Interviewer: The target is D-arabinose 5-phosphate isomerase from Methanomassiliicoccales: MVDIEKSFQETLVGDVYEILVQEPVVIRQGTKIRDAIEEMLRNPTSHVVYVVDDDMKLVGAVTTAAVLEMIGYKVGVMGASTLSFLRFMRDTLKDDIDSAMRKVSSVKRETRITDALNIMIKNRWDSLPVVDDEGRLVGELVSLELFHKGKDLFE

The starting binder is an antibody Fv: VH: EVQLVQSGAEVKKPGESLKISCKGSGYTFTRYFIGWVRQMPGKGLEWMGIINTLFLVARYSPSFQGQVTISADKSISTAYLQWSSLKASDTAMYYCARENLWLDALDFWGQGTLVTVSS VL: DIVMTQSPDSLAVSLGERATINCKSSQSLLSNEGILILLAWYQQKPGQPPKLLIYWNSRRFSGVPDRFSGSGSGTDFTLTISSLQAEDVAVYYCQQTRFTPRTFGQGTKVEIK

In silico complex, binder last:
């Protein structure tokens, strides 16, 4: 339940669980890019998949855009032959997701919403992973568009 | 409605093996961990361990490490607690409970499985 | 392992009166940023499994009556039942959830006087 009596400056990520936090889409570190793409397709509204280790500790994140950029770069470097393209696509899909992931900033349940907003704005991200003190991924704080729609409820 | 339904009571002899189960329903099983808690007759609650139901990785309290095996089959939304060789001191009520990582708490509990080990 | 110590071991309270249960941890349960307190309270009625009452020290779980409240800081915590009802006869457990293993207190039995 969101406590709308709390000022926006004092609102924590933990306070907005039922409105602005969703279950993250996750994959295990070392997952093949092909399998990561299948997971992205099962979750078509998610633009980010988070990479975690066996303890659910956040290792990195992958966007569909990053995967497409990686594929497009390799195609551009190799030239245009149809066989070369198909071979590269096959080989890319066999690579570990680790080659396509990047480190991301995270927030905690006790992070102030205003600080989370600043991180999103500075990095031009529309979501942030939420971690606990052990670094385990416990949720995903959602886009600035949803955050803006809920802003009046907090003030 | 979130439910955890455990297998029925067991009466065993020392040295026998046992595997008890905990079936989750009314929620997405792989989104929550399953913990196991022992309650010896007339005693309090003891945290035994937990399993990551997504990757099937278990962690144990030091007191129970090597004494039991925690496992799960996510295709049927079921967690297990298993002994290879029961002792009389294993006589207790065993609860499974769902760990909500956001709450850092065991938010829903099974009804318990009474295990009696006697010669 | 973190030791959780509850007091008293048992408590007899008249209907409608306040019941106060104390829990002490051997280490601080404040999160690293010092804002969340990683402590839970459970109620176990006779012959039933435990049920979650309170998480993060002070937040009531869904469906828990307003008469239950948690408070405290650092290492000293209190569960308060503001007006004891007959259905509140139970054993109450605190649990620290900051460290692994997630240890429980020994329990406090609440009875009607």
């Amino acid at each position: 339940m969101v406590d709308i009596e709390k000022s926006f400056q004092e609102t924590l990520v933990g306070d907005v669980y039922e409105i602005l936090v969703q279950e993250p889409v996750v994959i295990r570190q070392g997952t093949k890019i092909r399998d990561a793409i299948e997971e992205m397709l099962r979750n078509p509204t998610s633009h980010v998949v988070y990479v975690v280790d066996d303890d659910m500790k956040l290792v990195g994140a992958v966007t569909t855009a990053a995967v497409l950029e990686m594929i497009g770069y390799k195609v551009g470097v190799m030239g245009a032959s149809t066989l070369s393209f198909l071979r590269f696509m096959r080989d890319t899909l066999k690579d570990d997701i680790d080659s396509a992931m990047r480190k991301v900033s995270s927030v905690k349940r006790e992070t102030r919403i205003t600080d989370a907003l600043n991180i999103m704005i500075k990095n031009r991200w529309d979501s942030l992973p939420v971690v606990d003190d052990e670094g385990r991924l416990v949720g995903e704080l959602v886009s600035l568009e949803l955050f803006h729609k809920g802003k009046d409820l907090f003030e | 409605e979130v439910q955890l339904v455990q297998s029925g009571a067991e009466v065993k002899k020392p040295g026998e093996s046992l595997k008890i189960s905990c079936k989750g329903s009314g929620y997405t099983f792989t989104r929550y961990f399953i913990g196991w808690v022992r309650q010896m007759p007339g005693k309090g609650l003891e945290w035994m361990g937990i399993i990551n139901t997504l990757f099937l990785v278990a962690r144990y309290s030091p007191s129970f490490q090597g004494q039991v095996t925690i496992s799960a089959d996510k295709s049927i939304s079921t967690a297990y607690l298993q002994w290879s060789s029961l002792k009389a001191s294993d006589t207790a009520m065993y609860y499974c409970a769902r760990e909500n990582l956001w709450l850092d708490a065991l938010d829903f509990w099974g009804q318990g499985t009474l295990v009696t080990v006697s010669s | 392992d973190i030791v959780m110590t509850q007091s008293p071991d048992s408590l007899a309270v008249s209907l409608g009166e306040r019941a106060t249960i104390n829990c002490k941890s051997s280490q601080s349960l404040l999160s690293n940023e010092g804002i969340l307190i990683l402590l839970a309270w459970y109620q176990q009625k006779p012959g039933q499994p435990p049920k979650l009452l309170i998480y993060w020290n002070s937040r009531r779980f869904s469906g828990v009556p307003d008469r239950f409240s948690g408070s405290g800081s650092g290492t000293d915590f209190t569960l308060t039942i503001s007006s004891l009802q007959a259905e509140d006869v139970a054993v109450y457990y605190c649990q620290q959830t900051r460290f692994t293993p997630r240890t429980f207190g020994q329990g406090t039995k609440v009875e009607i006087k």

Where do they meet?

Designer: The antibody covers target loops around Met56, Glu110 and Asp133, a helix bearing Gly14, and neighbouring strands. All structures and binding effects here are predictions, and experiments might disagree. H: and L: mark the heavy and light chains, each numbered sequentially; unprefixed residues are the target's. The parent is the best design so far.

Interviewer: The first candidate changes L:glutamate 33 to isoleucine and L:arginine 59 to tyrosine. The glutamate, in CDR-L1, touches Glu110; the arginine, in CDR-L2, pairs with Asp15. Tighter or looser?

Designer: Much looser, by prediction. No reliable pose emerges. Losing the salt bridge may matter, but either replacement could be responsible.

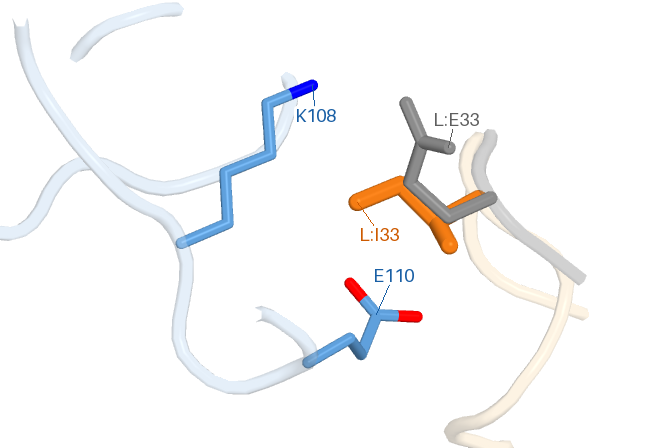
L:glutamate 33 to isoleucine, with the old side chain gray, the new one orange, and target Lys108 and Glu110 blue. In every panel, a dashed line is a polar contact in that particular model; the text counts only contacts that most of the models share.

Interviewer: Take H:tryptophan 102 to leucine with L:serine 31 to aspartate. The CDR-H3 tryptophan nestles among residues including Tyr17, Val21, Val130 and Val138; the CDR-L1 serine hydrogen-bonds to Glu110. Upgrade or downgrade?

Designer: A large predicted downgrade, with no dependable placement. Leucine probably underfills the hydrophobic pocket, and aspartate may repel Glu110.

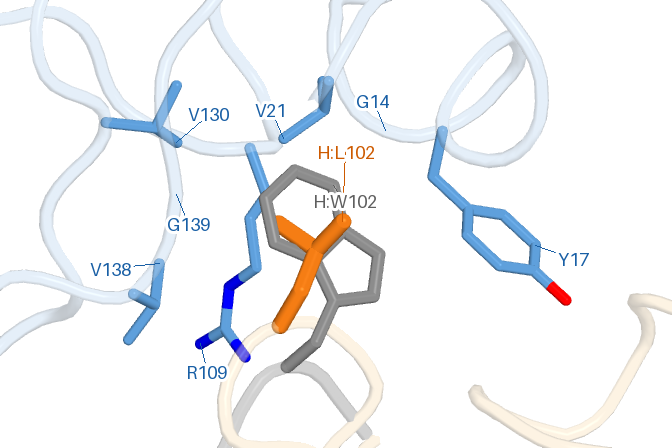
H:tryptophan 102 to leucine, amid target Tyr17, Val21, Arg109, Val130 and Val138.

Interviewer: Does L:glutamate 33 to isoleucine alone, against Glu110, improve or spoil binding?

Designer: It is predicted to spoil it. Isoleucine still touches Glu110, so the contacts don't explain the loss. The earlier pair fares worse, suggesting that replacing L:Arg59 adds its own cost.

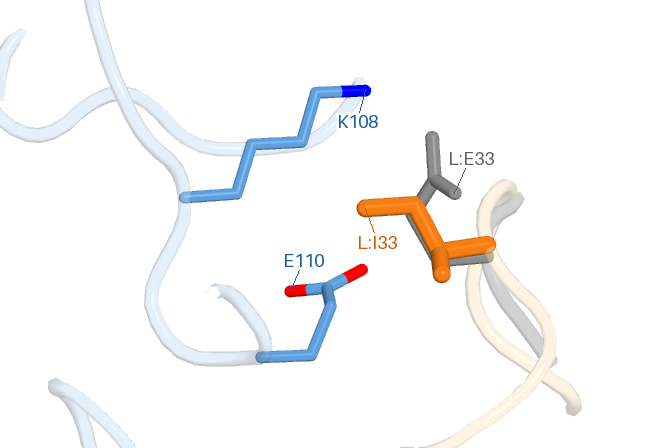
L:glutamate 33 to isoleucine, beside target Lys108 and Glu110.

Interviewer: Characterise L:isoleucine 35 to arginine, at another CDR-L1 position resting against Glu110.

Designer: Improved binding in the model, so this becomes the parent. Arginine reaches Leu12 and Arg112, and hydrogen-bonds with Glu110, including its backbone. The L:Glu33 backbone also bonds to Glu110, and H:Trp102 to the Gly14 backbone, though H:Asn52 loses its bond to Asp54. A long hydrogen-bond donor apparently suits this loop despite the positive Arg112 nearby.

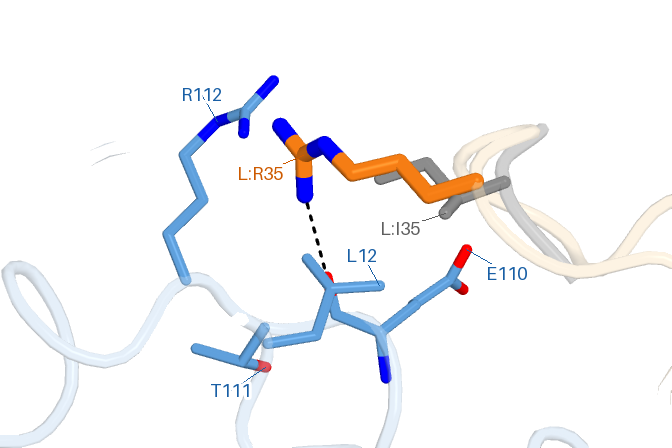
L:isoleucine 35 to arginine, with target Leu12, Glu110, Thr111 and Arg112.

Interviewer: L:Glu33 now has a backbone bond to Glu110, with their negative charges close. Your call on L:glutamate 33 to lysine: keep, cut or indifferent?

Designer: Cut; predicted binding worsens. Lysine retains the bond and packing but forms no salt bridge. The contacts offer no clear cause, and removing an apparent repulsion evidently need not help.

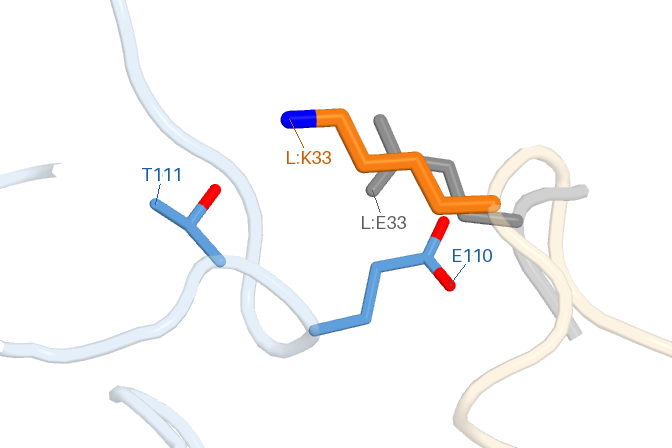
L:glutamate 33 to lysine, near target Glu110 and Thr111.

Interviewer: Next come H:glutamate 99 to glutamine, in CDR-H3 without steady target contact, and L:arginine 35 to isoleucine, where arginine touches Leu12, Glu110 and Arg112. Worse than the parent, or better?

Designer: Worse, as computed. Isoleucine touches only Glu110, and the H:Trp102 bond to Gly14 disappears, although L:Glu33 gains a salt bridge to Lys108. The reversion is the likely cause; glutamine's effect isn't isolated.

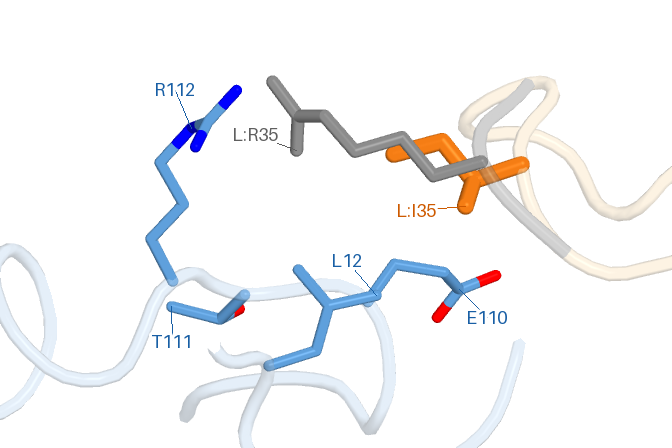
L:arginine 35 to isoleucine, with target Leu12, Glu110 and Arg112.

Interviewer: Consider H:arginine 59 to valine and L:glycine 34 to lysine. This CDR-H2 arginine pairs with Asp55, while the glycine's backbone bonds to Glu110. Tighter or looser?

Designer: Far looser in the prediction, which finds no convincing arrangement. Valine cannot make the salt bridge, and lysine may distort a turn that relies on glycine's flexibility.

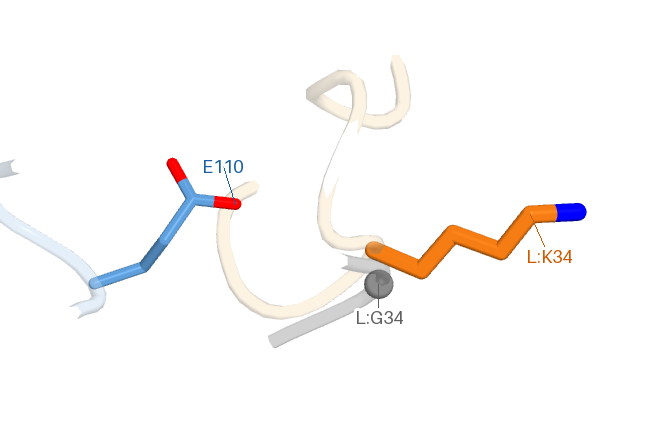
L:glycine 34 to lysine, beside target Glu110.

Interviewer: In CDR-L2, L:Trp56 lies against Gly14. Is L:tryptophan 56 to glutamine a downgrade or an upgrade?

Designer: A steep modelled downgrade. Glutamine only grazes Arg109, and H:Trp102 loses its Gly14 bond; new polar contacts elsewhere don't compensate. Glycine leaves the helix surface open, which probably suits a broad, flat ring.

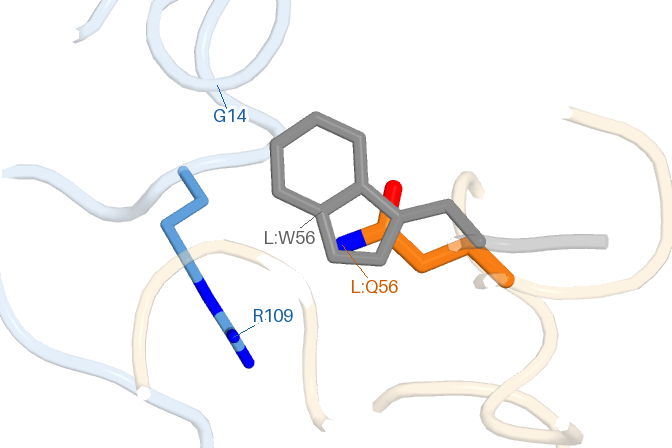
L:tryptophan 56 to glutamine, with target Gly14 and Arg109.

Interviewer: Now H:leucine 54 to phenylalanine, where CDR-H2 brushes Val26, and L:serine 31 to asparagine, at the hydrogen bond to Glu110. Do they improve or spoil binding?

Designer: They are expected to spoil it badly, leaving the pose uncertain. Asparagine can donate a hydrogen bond but may be too long here; the added ring could also interfere.

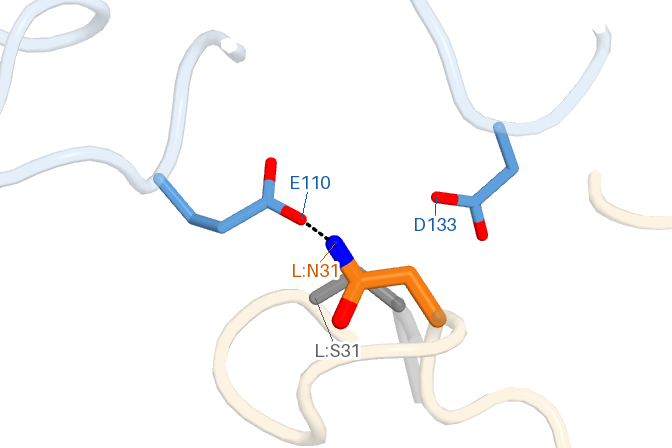
L:serine 31 to asparagine, near target Glu110 and Asp133.

Interviewer: Characterise H:leucine 54 to lysine with H:leucine 101 to glutamine. The former skims Val26; the latter, in CDR-H3, touches Val138 and bonds through its backbone to Arg109.

Designer: Improved predicted binding, and both replacements join the parent. Lysine settles against Val26, while glutamine keeps the backbone bond and gives up Val138. In CDR-L3, L:Arg98 gains salt bridges to Asp133 and Glu134. Those may explain the gain, though neither replacement can take sole credit.

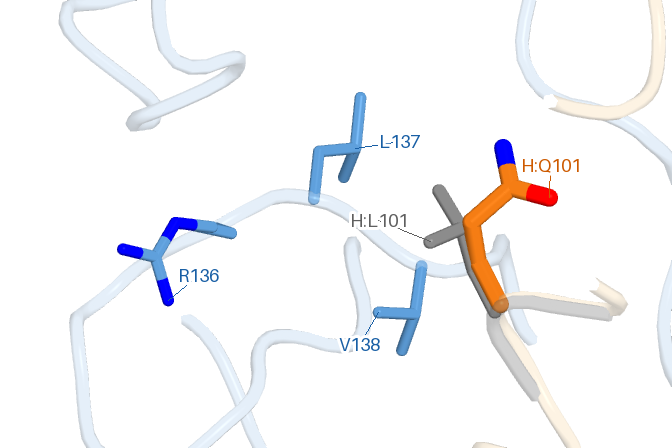
H:leucine 101 to glutamine, with target Arg136, Leu137 and Val138.

Interviewer: L:serine 31 to lysine puts a positive charge where the hydroxyl bonds to Glu110. Keep, cut or indifferent?

Designer: Cut; computed binding falls sharply, with no trustworthy pose. Opposite charges look attractive, but this spot probably depends on a short, precisely placed donor.

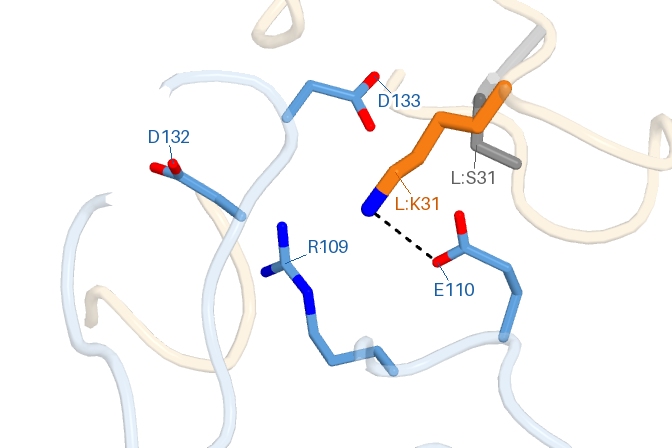
L:serine 31 to lysine, among target Arg109, Glu110, Asp132 and Asp133.

Interviewer: And L:serine 31 to tyrosine, at that same Glu110 bond: worse or better?

Designer: Much worse in the model, again without a settled placement. Tyrosine keeps a hydroxyl, but its ring presumably carries it too far out and crowds the loop.

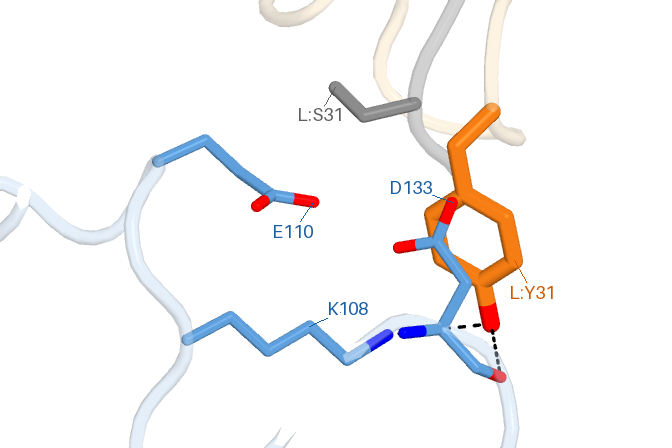
L:serine 31 to tyrosine, near target Lys108, Glu110 and Asp133.

Interviewer: Take H:phenylalanine 55 to tyrosine and H:arginine 59 to phenylalanine. In CDR-H2, H:Phe55 sits against Ile27, Arg28, Val52 and Met56, and H:Arg59 pairs with Asp55. Tighter or looser?

Designer: Predicted to be far looser, with no clear binding geometry. A hydroxyl may be costly in that largely hydrophobic patch, and the salt bridge is removed too. Their shares can't be separated.

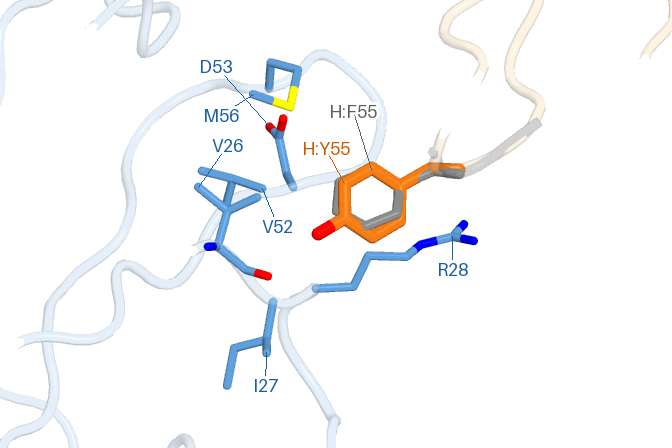
H:phenylalanine 55 to tyrosine, laid onto the parent's pose, with target Ile27, Arg28, Val52 and Met56.

Interviewer: What about H:arginine 59 to alanine and L:arginine 98 to lysine? One pairs with Asp55, the other with Asp133 and Glu134. Upgrade or downgrade?

Designer: A predicted downgrade. Neither new residue holds a steady contact, and CDR-L1 loses backbone bonds to Glu110. Alanine removes a charge; lysine preserves one but may lack the reach and forked tip needed to span neighbouring acids.

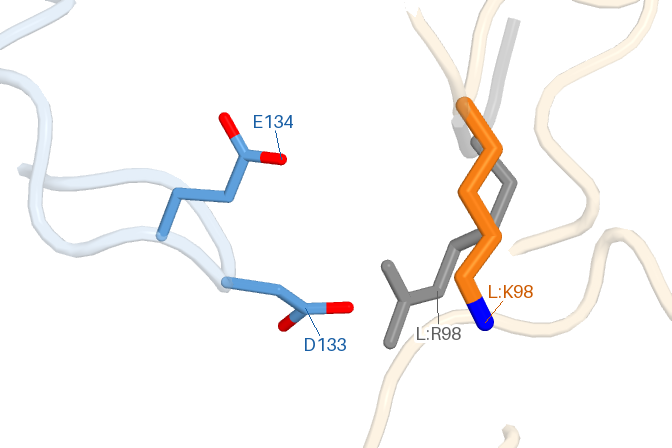
L:arginine 98 to lysine, beside target Asp133 and Glu134.

Interviewer: Consider H:glutamine 101 to leucine, at the backbone bond to Arg109, with L:arginine 35 to isoleucine, against Leu12, Glu110 and Arg112. Does that improve or spoil binding?

Designer: It spoils modelled binding severely. Leucine regains Val138, but isoleucine touches only Glu110, and hydrogen bonds to Glu110 and Gly14 vanish. This again suggests that L:Arg35 supports its neighbours, though both reversions may contribute.

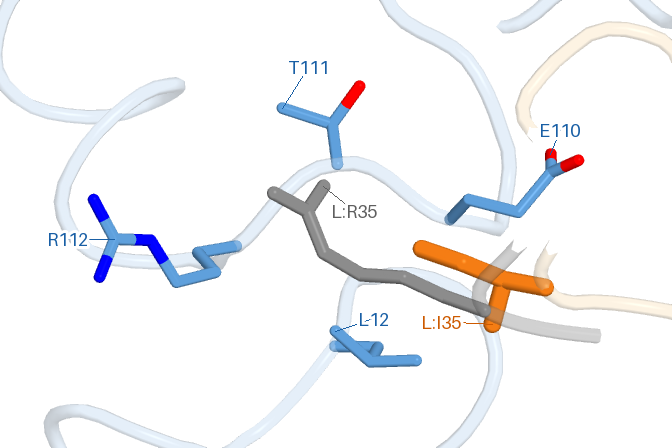
L:arginine 35 to isoleucine, near target Leu12, Glu110, Thr111 and Arg112.

Interviewer: Characterise H:phenylalanine 33 to leucine, where CDR-H1 lightly touches Met56, with H:arginine 59 to glycine, at the Asp55 salt bridge.

Designer: Impaired binding, by prediction. Neither position stays in contact, and L:Arg98 loses Asp133 and Glu134. The missing salt bridges are a plausible cause.

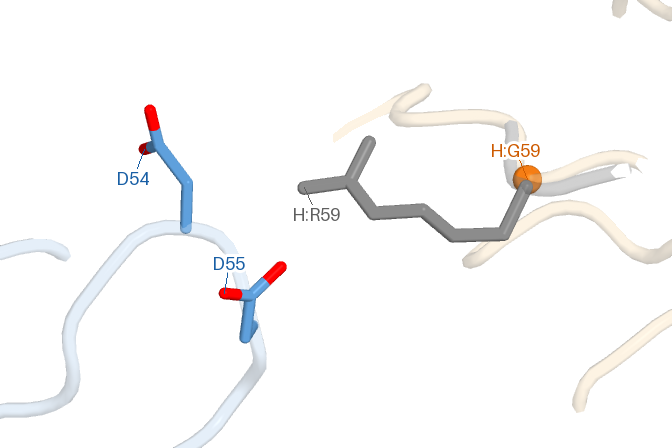
H:arginine 59 to glycine, with target Asp54 and Asp55.

Interviewer: L:Trp56 now rests on Gly14 and Arg109. Is L:tryptophan 56 to histidine worse or better than the parent?

Designer: Far worse, as computed. Histidine makes no lasting contact, and H:Trp102 loses its bonds to Gly14 and Arg109. Like glutamine, it seems too small to cover the helix and support the other tryptophan.

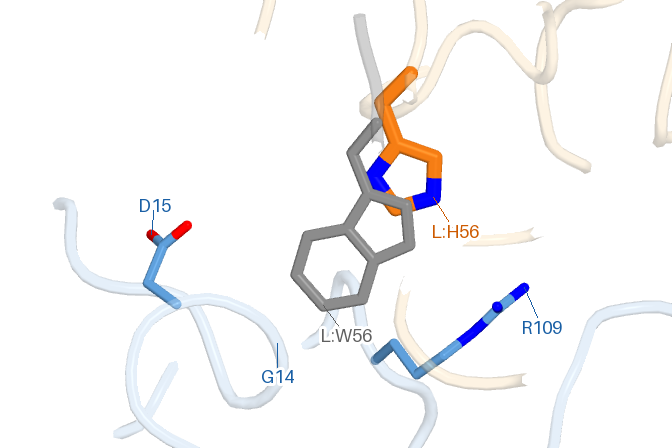
L:tryptophan 56 to histidine, near target Gly14, Asp15 and Arg109.

Interviewer: Which design comes out best?

Designer: The one carrying L:isoleucine 35 to arginine, H:leucine 54 to lysine and H:leucine 101 to glutamine. It is predicted to bind far better than the start, with a confidently modelled interface.

Its sequence is: VH: EVQLVQSGAEVKKPGESLKISCKGSGYTFTRYFIGWVRQMPGKGLEWMGIINTKFLVARYSPSFQGQVTISADKSISTAYLQWSSLKASDTAMYYCARENQWLDALDFWGQGTLVTVSS VL: DIVMTQSPDSLAVSLGERATINCKSSQSLLSNEGRLILLAWYQQKPGQPPKLLIYWNSRRFSGVPDRFSGSGSGTDFTLTISSLQAEDVAVYYCQQTRFTPRTFGQGTKVEIK

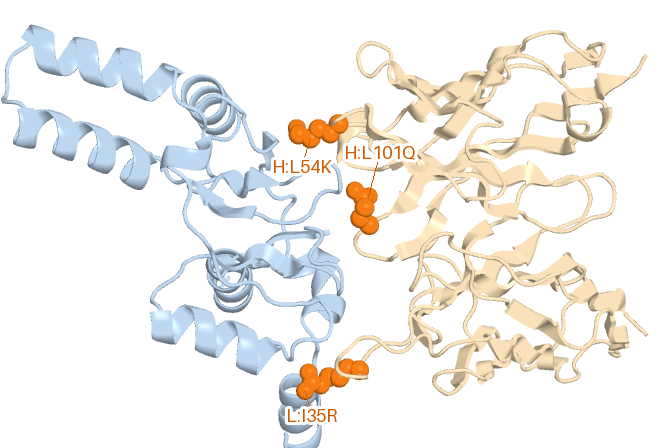
The final complex, with the target pale blue, the binder pale orange, and side chains that differ from the start as orange spheres.

Interviewer: What does this target want from a binder?

Designer: The predictions favor large aromatics: L:Trp56 over Gly14, H:Trp102 in the pocket by Tyr17, and H:Phe55 against Val52 and Met56. The evidence is cleanest for L:Trp56, since the others change only in pairs.

Around Glu110, they favor a small donor at L:Ser31, a long one at L:Arg35, and keeping L:Glu33 and probably L:Gly34 for the loop's backbone bonds. Arginines appear to suit the other acidic patches, with H:Arg59 at Asp55, L:Arg59 at Asp15, and L:Arg98 at Asp133 and Glu134. Polar H:Lys54 and H:Gln101 are favored together.

They argue against shrinking the tryptophans, enlarging L:Ser31, removing those salt bridges, or choosing a replacement on charge alone.